A proline between a phenylalanine and a tryptophan marks the site that a nanobody (VHH) meets on the (S)-ureidoglycine aminohydrolase cupin domain-containing protein of Candidatus Methylacidithermus pantelleriae. All structures here are models, and the effects on binding are estimated from them without experimental testing.

Target sequence: MYLRPREREKALKREVHLGFFFPPKEKSRYGIPMSKGVAMKIQVQSHPPKEKLEALQVDQWPIWTKEPSRFPWHYDSSETCYILEGEALVTPLGANESVRIREGDLVHFPAGLSCHWEVVRPIRKRYRLGASPAQEP

Starting nanobody: QVQLVESGGGLVQAGGSLRLSCVVSGSTLSKYFAGWYRQAPGKQRELVAAISRRGTPNYVDSVKGRFTISKDNAKKTVYLQMNSLKPEDTADYFCNLGGDRHPSGNVWGQGTQVTVSS

Modelled complex:
Amino acid sequence: MYLRPREREKALKREVHLGFFFPPKEKSRYGIPMSKGVAMKIQVQSHPPKEKLEALQVDQWPIWTKEPSRFPWHYDSSETCYILEGEALVTPLGANESVRIREGDLVHFPAGLSCHWEVVRPIRKRYRLGASPAQEP
Amino acid sequence: QVQLVESGGGLVQAGGSLRLSCVVSGSTLSKYFAGWYRQAPGKQRELVAAISRRGTPNYVDSVKGRFTISKDNAKKTVYLQMNSLKPEDTADYFCNLGGDRHPSGNVWGQGTQVTVSS
């Protein structure tokens, strides 16, 4: 999710206004996501800028396809994928809600995640198995 | 072609135990992580336990401490040890495999029924 730089407008002042709120406790976390709990989250960026897809070289990633089906999945290493067609609901083990992914989404699955996949419409995605978590800055 | 056969279900009193087995044929088990799902009448099939390729288990809260998933790669078998069974554990239990980056087809077994009476 890399925008153009225009200085990203240090103008992060929005954070200042957004004061609606705070994660529970340990304010010291930030602004910043919790390093562990957040590291287990599925991250979705809908319709990322074309420049980002080009920088990641998504067109060189292998393709995976799957018909409507339900199956377990575990990510021994992280995976980043870009959904070319279709739709799936991915539910982390123990979670109450699914994460919907569909055409135009760039998705990151953290290493260590166990989940349930439900492919709702035949899916086609480009995927790349993750480097170390440290590459996500 | 990969095939799965579940067994070990049956009728058991509340507080009892059952051990489910899922025998995998047509491939090595070590390529896959595995999950046990259950489906009660009128409900959607839900994942209740999973085990990674390296053997790391994960569970939903409602079965933690009571159920243990394990696997034996040499015997190509995935197990679910279910202890302290409750009537709400009554369901059809299914194993499934995932983890192949290019999985072919749907890899589900036929299931095994567990009925827990009060």

Numbering is sequential along each chain and follows no antibody scheme. Initially, the nanobody's Phe33 covers target Pro72, Trp73 and His74, its framework rests against target Leu93 and His116, and its Arg53 forms a salt bridge with target Asp76. Each step alters the parent sequence, meaning the best nanobody so far, and is compared with it.

With K31D in CDR1, predicted binding is weaker. Lys31 has no lasting contact with the target, yet the aspartate variant cannot be placed reliably. The charge reversal may matter, but the contacts offer no explanation. Lys31 stays.

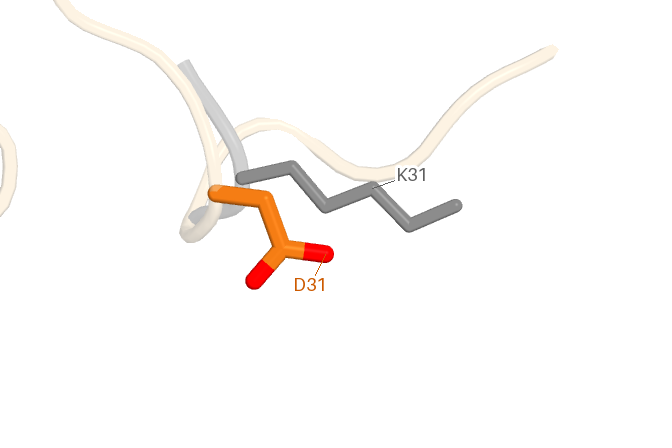
K31D overlaid on the earlier pose, with the old side chain gray, the new one orange and no target residue (blue in other close-ups) near enough to draw. Each close-up shows one of several predicted models, with close polar atoms joined by dashes; only those that persist from model to model count as bonds in the text.

N58S in CDR2 improves predicted binding. Asn58 lies against target Leu93 and Ser114 and hydrogen-bonds to the latter, while serine keeps only that bond. Nanobody Arg54 now reaches target Asp76, and nanobody Asn96 bonds to the backbone of target Arg70, although nanobody Tyr37 loses a bond to the target backbone. The shorter side chain may let the surfaces settle together. This becomes the parent sequence.

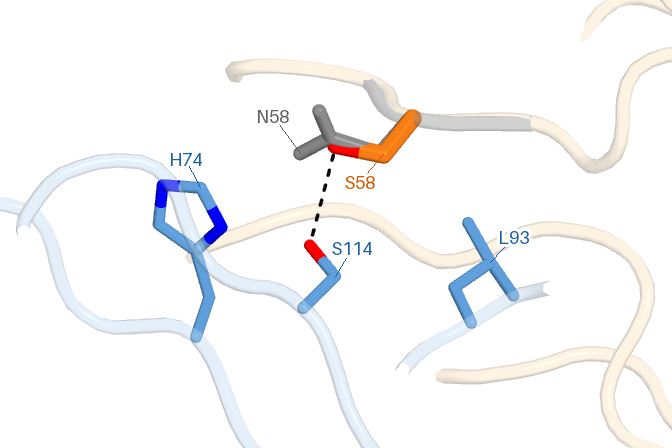
N58S with target His74, Leu93 and Ser114.

F33V in CDR1 makes predicted binding much stronger. In the parent sequence, Phe33 touches target Trp73 and His74, whereas valine also reaches Pro72. The pose shifts, and nanobody Arg53 comes against target Trp73. A compact, branched side chain probably fits this ridge of rings better than another ring does. Val33 is carried forward.

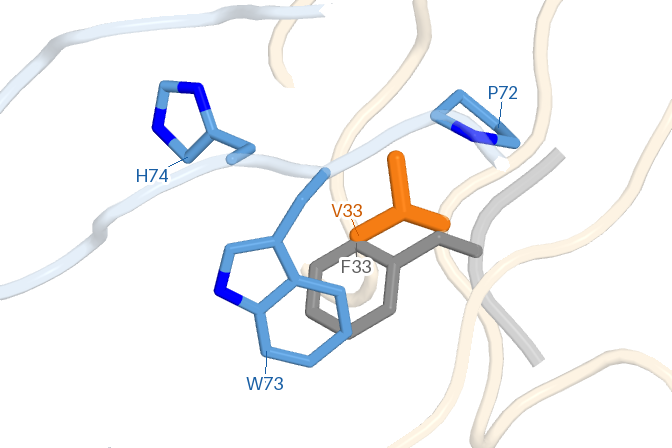
F33V with target Pro72, Trp73 and His74.

Combining L97F and G105Y in CDR3 leaves predicted binding essentially unchanged. Position 97 only grazes target Phe71 and Pro72 with either side chain, and Tyr105 gives up the glycine's faint contact with target Pro68 and Ser69. The pose moves, but neither new ring finds a firm seat. Neither substitution is kept.

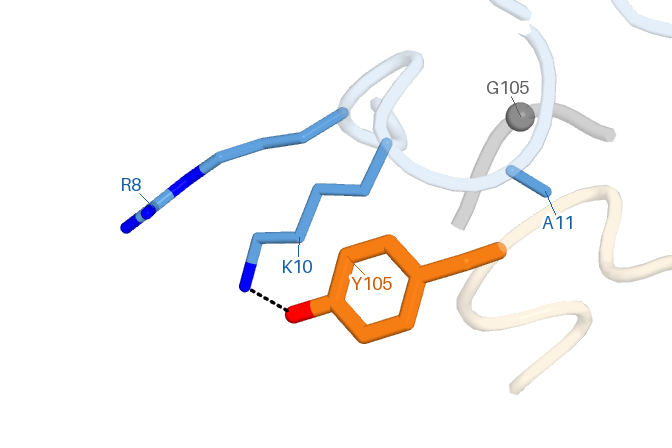
G105Y with target Arg8, Lys10 and Ala11.

T56I in CDR2 together with P103D in CDR3 is computed to be favorable. Neither position holds a steady target contact before or after. However, the pose shifts and nanobody Arg101 and Ser104 gain hydrogen bonds to target Lys66, while nanobody Asn106 loses one to the backbone of target Arg70. Replacing proline may free the loop, and aspartate may suit the nearby positive charge, but the two substitutions' effects cannot be separated. Both join the parent sequence.

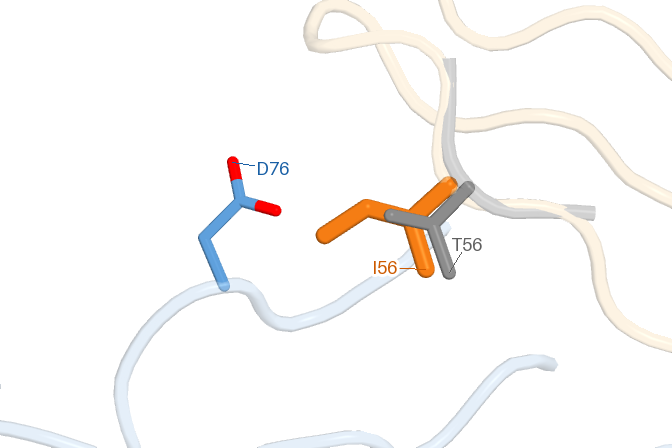
T56I with target Asp76.

The reversion V33F greatly reduces predicted binding. Contact with target Pro72 disappears, as do hydrogen bonds from nanobody Asn96 to target Arg70 and from the backbone of nanobody Gly99 and Arg101 to target Lys66. Extra bulk here seems to disturb CDR3 as well, so valine stays.

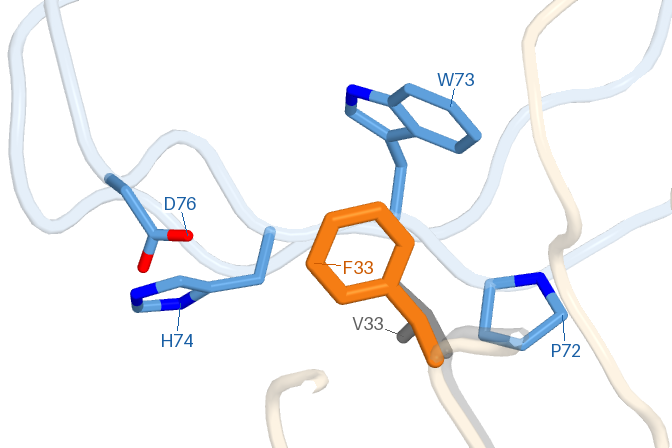
V33F with target Pro72, Trp73, His74 and Asp76.

V33L, paired with H102S in CDR3, is strongly disfavored by the calculation. Val33 spans target Pro72 to His74 and His102 has no steady partner, while the variant yields no dependable model of the complex. Leucine may be too long, though the serine could also contribute. Both are dropped.

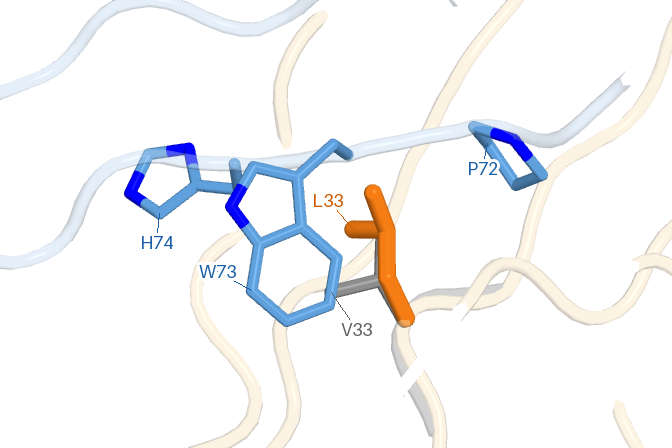
V33L overlaid on the earlier pose, with target Pro72, Trp73 and His74.

For G105Y alone, predicted binding is reduced. In the present parent sequence, Gly105 makes a main-chain hydrogen bond with target Arg70. Tyrosine loses this, and nanobody Ser104 loses a bond to target Lys66, although nanobody Asn106 regains its bond to Arg70. This substitution was tolerated earlier alongside L97F, before that main-chain pairing formed, which suggests the loop now relies on glycine. Gly105 remains.

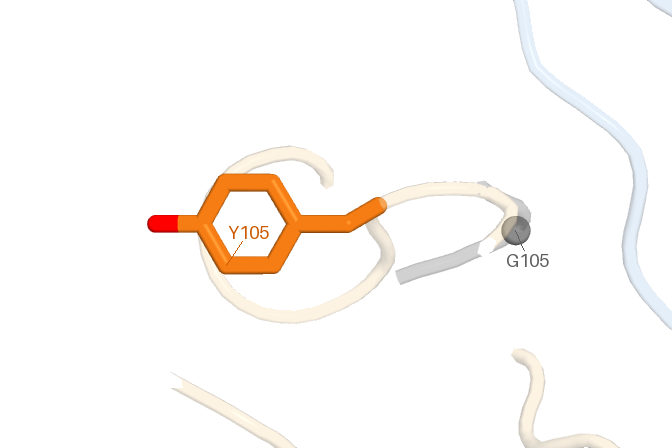
G105Y, with no target residue near enough to draw.

S52D in CDR2 leaves predicted binding much weaker. Ser52 rests against target His74, and aspartate keeps that contact and adds a hydrogen bond. However, nanobody Arg54 no longer lies against target Asp76, and nanobody Gly99 loses its bond to target Lys66. Placing a carboxylate near Asp76 plausibly costs more than the new bond returns. Serine is retained.

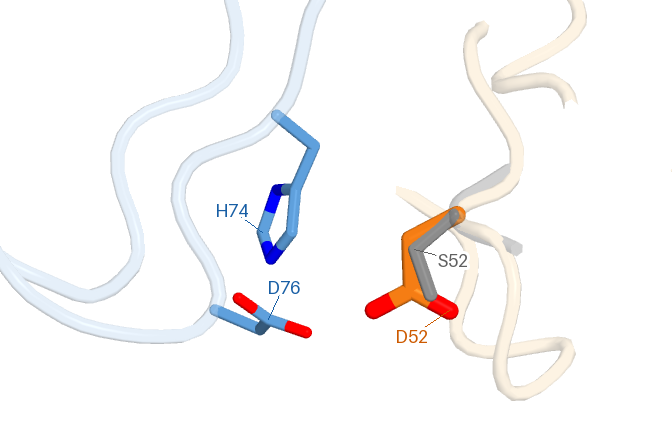
S52D with target His74 and Asp76.

G98I in CDR3 is computed to be highly unfavorable. Glycine only brushes target Phe71, Pro72 and Trp73, whereas isoleucine presses against them. The pose shifts and some new contacts form, but nanobody Val33 leaves target His74, Ser58 loses target Ser114, and Val60 loses target Leu93. The side chain appears to lever the rest of the interface out of place, and it is not kept.

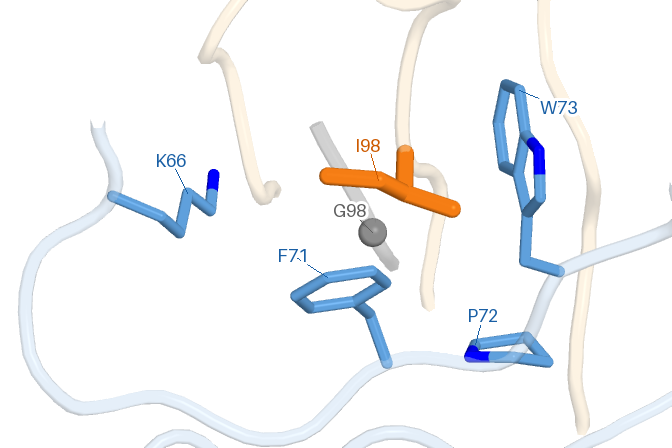
G98I with target Lys66, Phe71, Pro72 and Trp73.

With R54E in CDR2, predicted binding is weaker. Arg54 lies against target Asp76 and forms a salt bridge with it, while glutamate finds no steady partner, as expected of like charges. Nanobody Gly99 also loses its bond to target Lys66. The parent sequence keeps arginine.

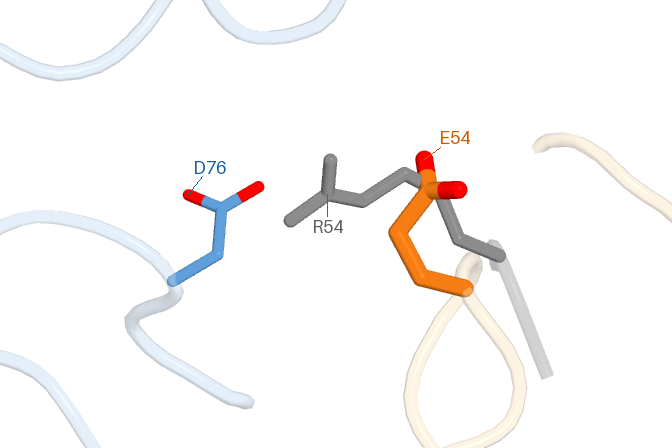
R54E with target Asp76.

A34P in CDR1 plus S58R in CDR2 sharply reduces predicted binding. Position 34 remains at the fringe of target Pro72. Arg58 still touches target Ser114 but hydrogen-bonds to the backbone of target Gly112 instead. Nanobody Val33 loses target Pro72, and CDR3 loses bonds to target Arg70 and Lys66. Proline may distort the backbone beside Val33, or arginine may be too large, and the blame cannot be divided. Neither is kept.

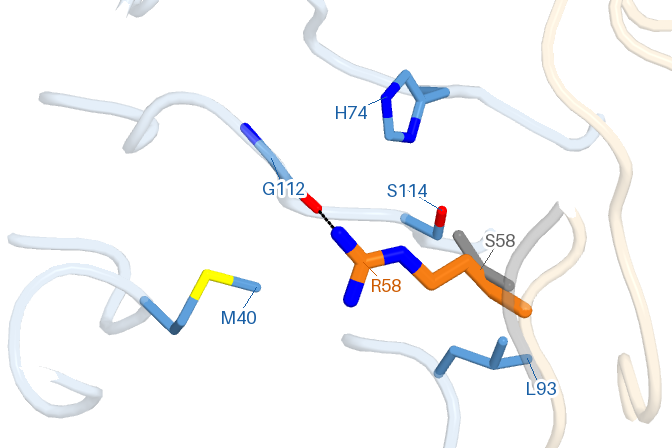
S58R with target Met40, His74, Leu93, Gly112 and Ser114.

G35E, at the end of CDR1, is heavily disfavored by the calculation. Gly35 makes only marginal contact with target Pro72, and with glutamate the complex cannot be modeled with confidence. A long, charged side chain probably has neither room nor a partner beside that nonpolar ring. Glycine stays.

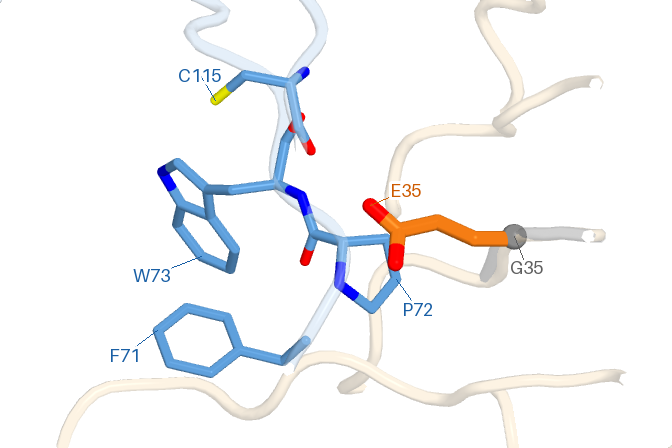
G35E overlaid on the earlier pose, with target Phe71, Pro72, Trp73 and Cys115.

When Y59V in CDR2 accompanies L97T in CDR3, predicted binding is reduced. Before and after, position 59 skims target Leu93, and position 97 skims target Phe71 and Pro72. The losses lie elsewhere, in hydrogen bonds from nanobody Gly99, Arg101 and Ser104 to target Lys66. Leu97 may help support the loop, but neither substitution is tested alone. The parent sequence stands.

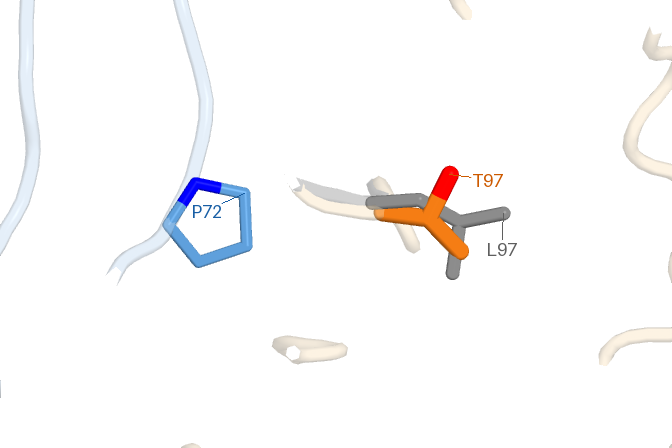
L97T with target Pro72.

G98L gives far weaker predicted binding. Where glycine sits lightly beside target Phe71, Pro72 and Trp73, leucine leaves no credible bound arrangement. As with isoleucine, the likely cause is lack of room or a backbone shape that needs glycine. Gly98 is retained.

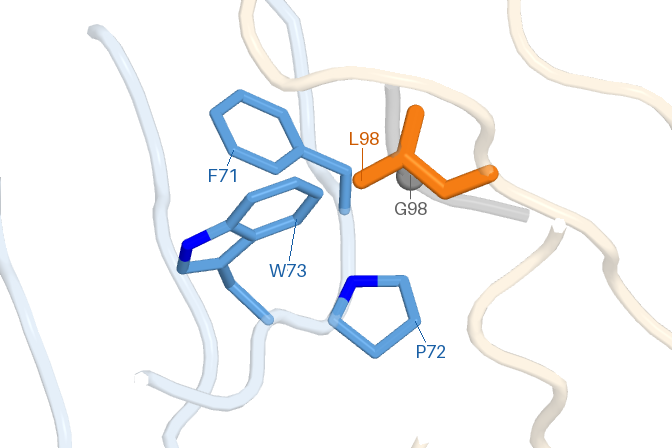
G98L with target Phe71, Pro72 and Trp73.

V33A is computed to be very unfavorable. Alanine keeps contact with target Trp73 but loses Pro72 and His74. It seems too small to span the ridge, just as phenylalanine seems too large to fit it. Val33 stays.

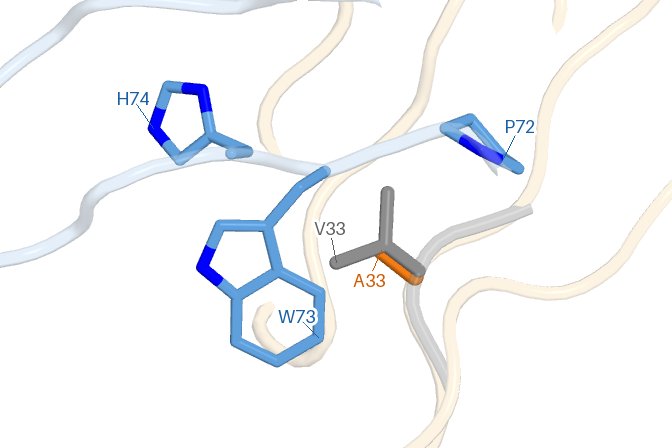
V33A with target Pro72, Trp73 and His74.

The best design overall carries F33V, T56I, N58S and P103D. Its predicted binding is much stronger than that of the starting nanobody, and its interface is modeled with confidence.

Final nanobody: QVQLVESGGGLVQAGGSLRLSCVVSGSTLSKYVAGWYRQAPGKQRELVAAISRRGIPSYVDSVKGRFTISKDNAKKTVYLQMNSLKPEDTADYFCNLGGDRHDSGNVWGQGTQVTVSS

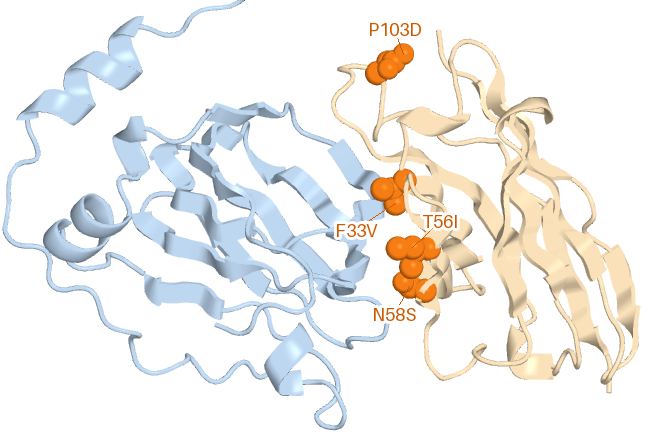
The final complex, with the target pale blue, the nanobody pale orange and side chains that differ from the start as orange spheres.

Against this target, the predictions favor a close fit to Pro72, Trp73 and His74, with valine at nanobody position 33 and glycine at 35 and 98. They favor a small, neutral Ser52 beside target His74, a short hydrogen-bonding Ser58 at target Ser114, and positive charge facing target Asp76, supplied by Arg53 and Arg54. The nanobody's Tyr37, Leu47 and Val60, never varied here, provide a largely nonpolar surface against target Pro72, Leu93 and His116.

In the best model, CDR3 hydrogen-bonds along target Trp64, Lys66, Pro68 and Arg70, often through its backbone, with glycine preferred at 105. Ile56 and Asp103 are favored as a pair, without steady contacts of their own. The calculations argue against acidic residues at nanobody positions 31, 35, 52 and 54, bulk at 33 or 98, shrinking 33 to alanine, and gaining a local contact at the expense of the wider interface.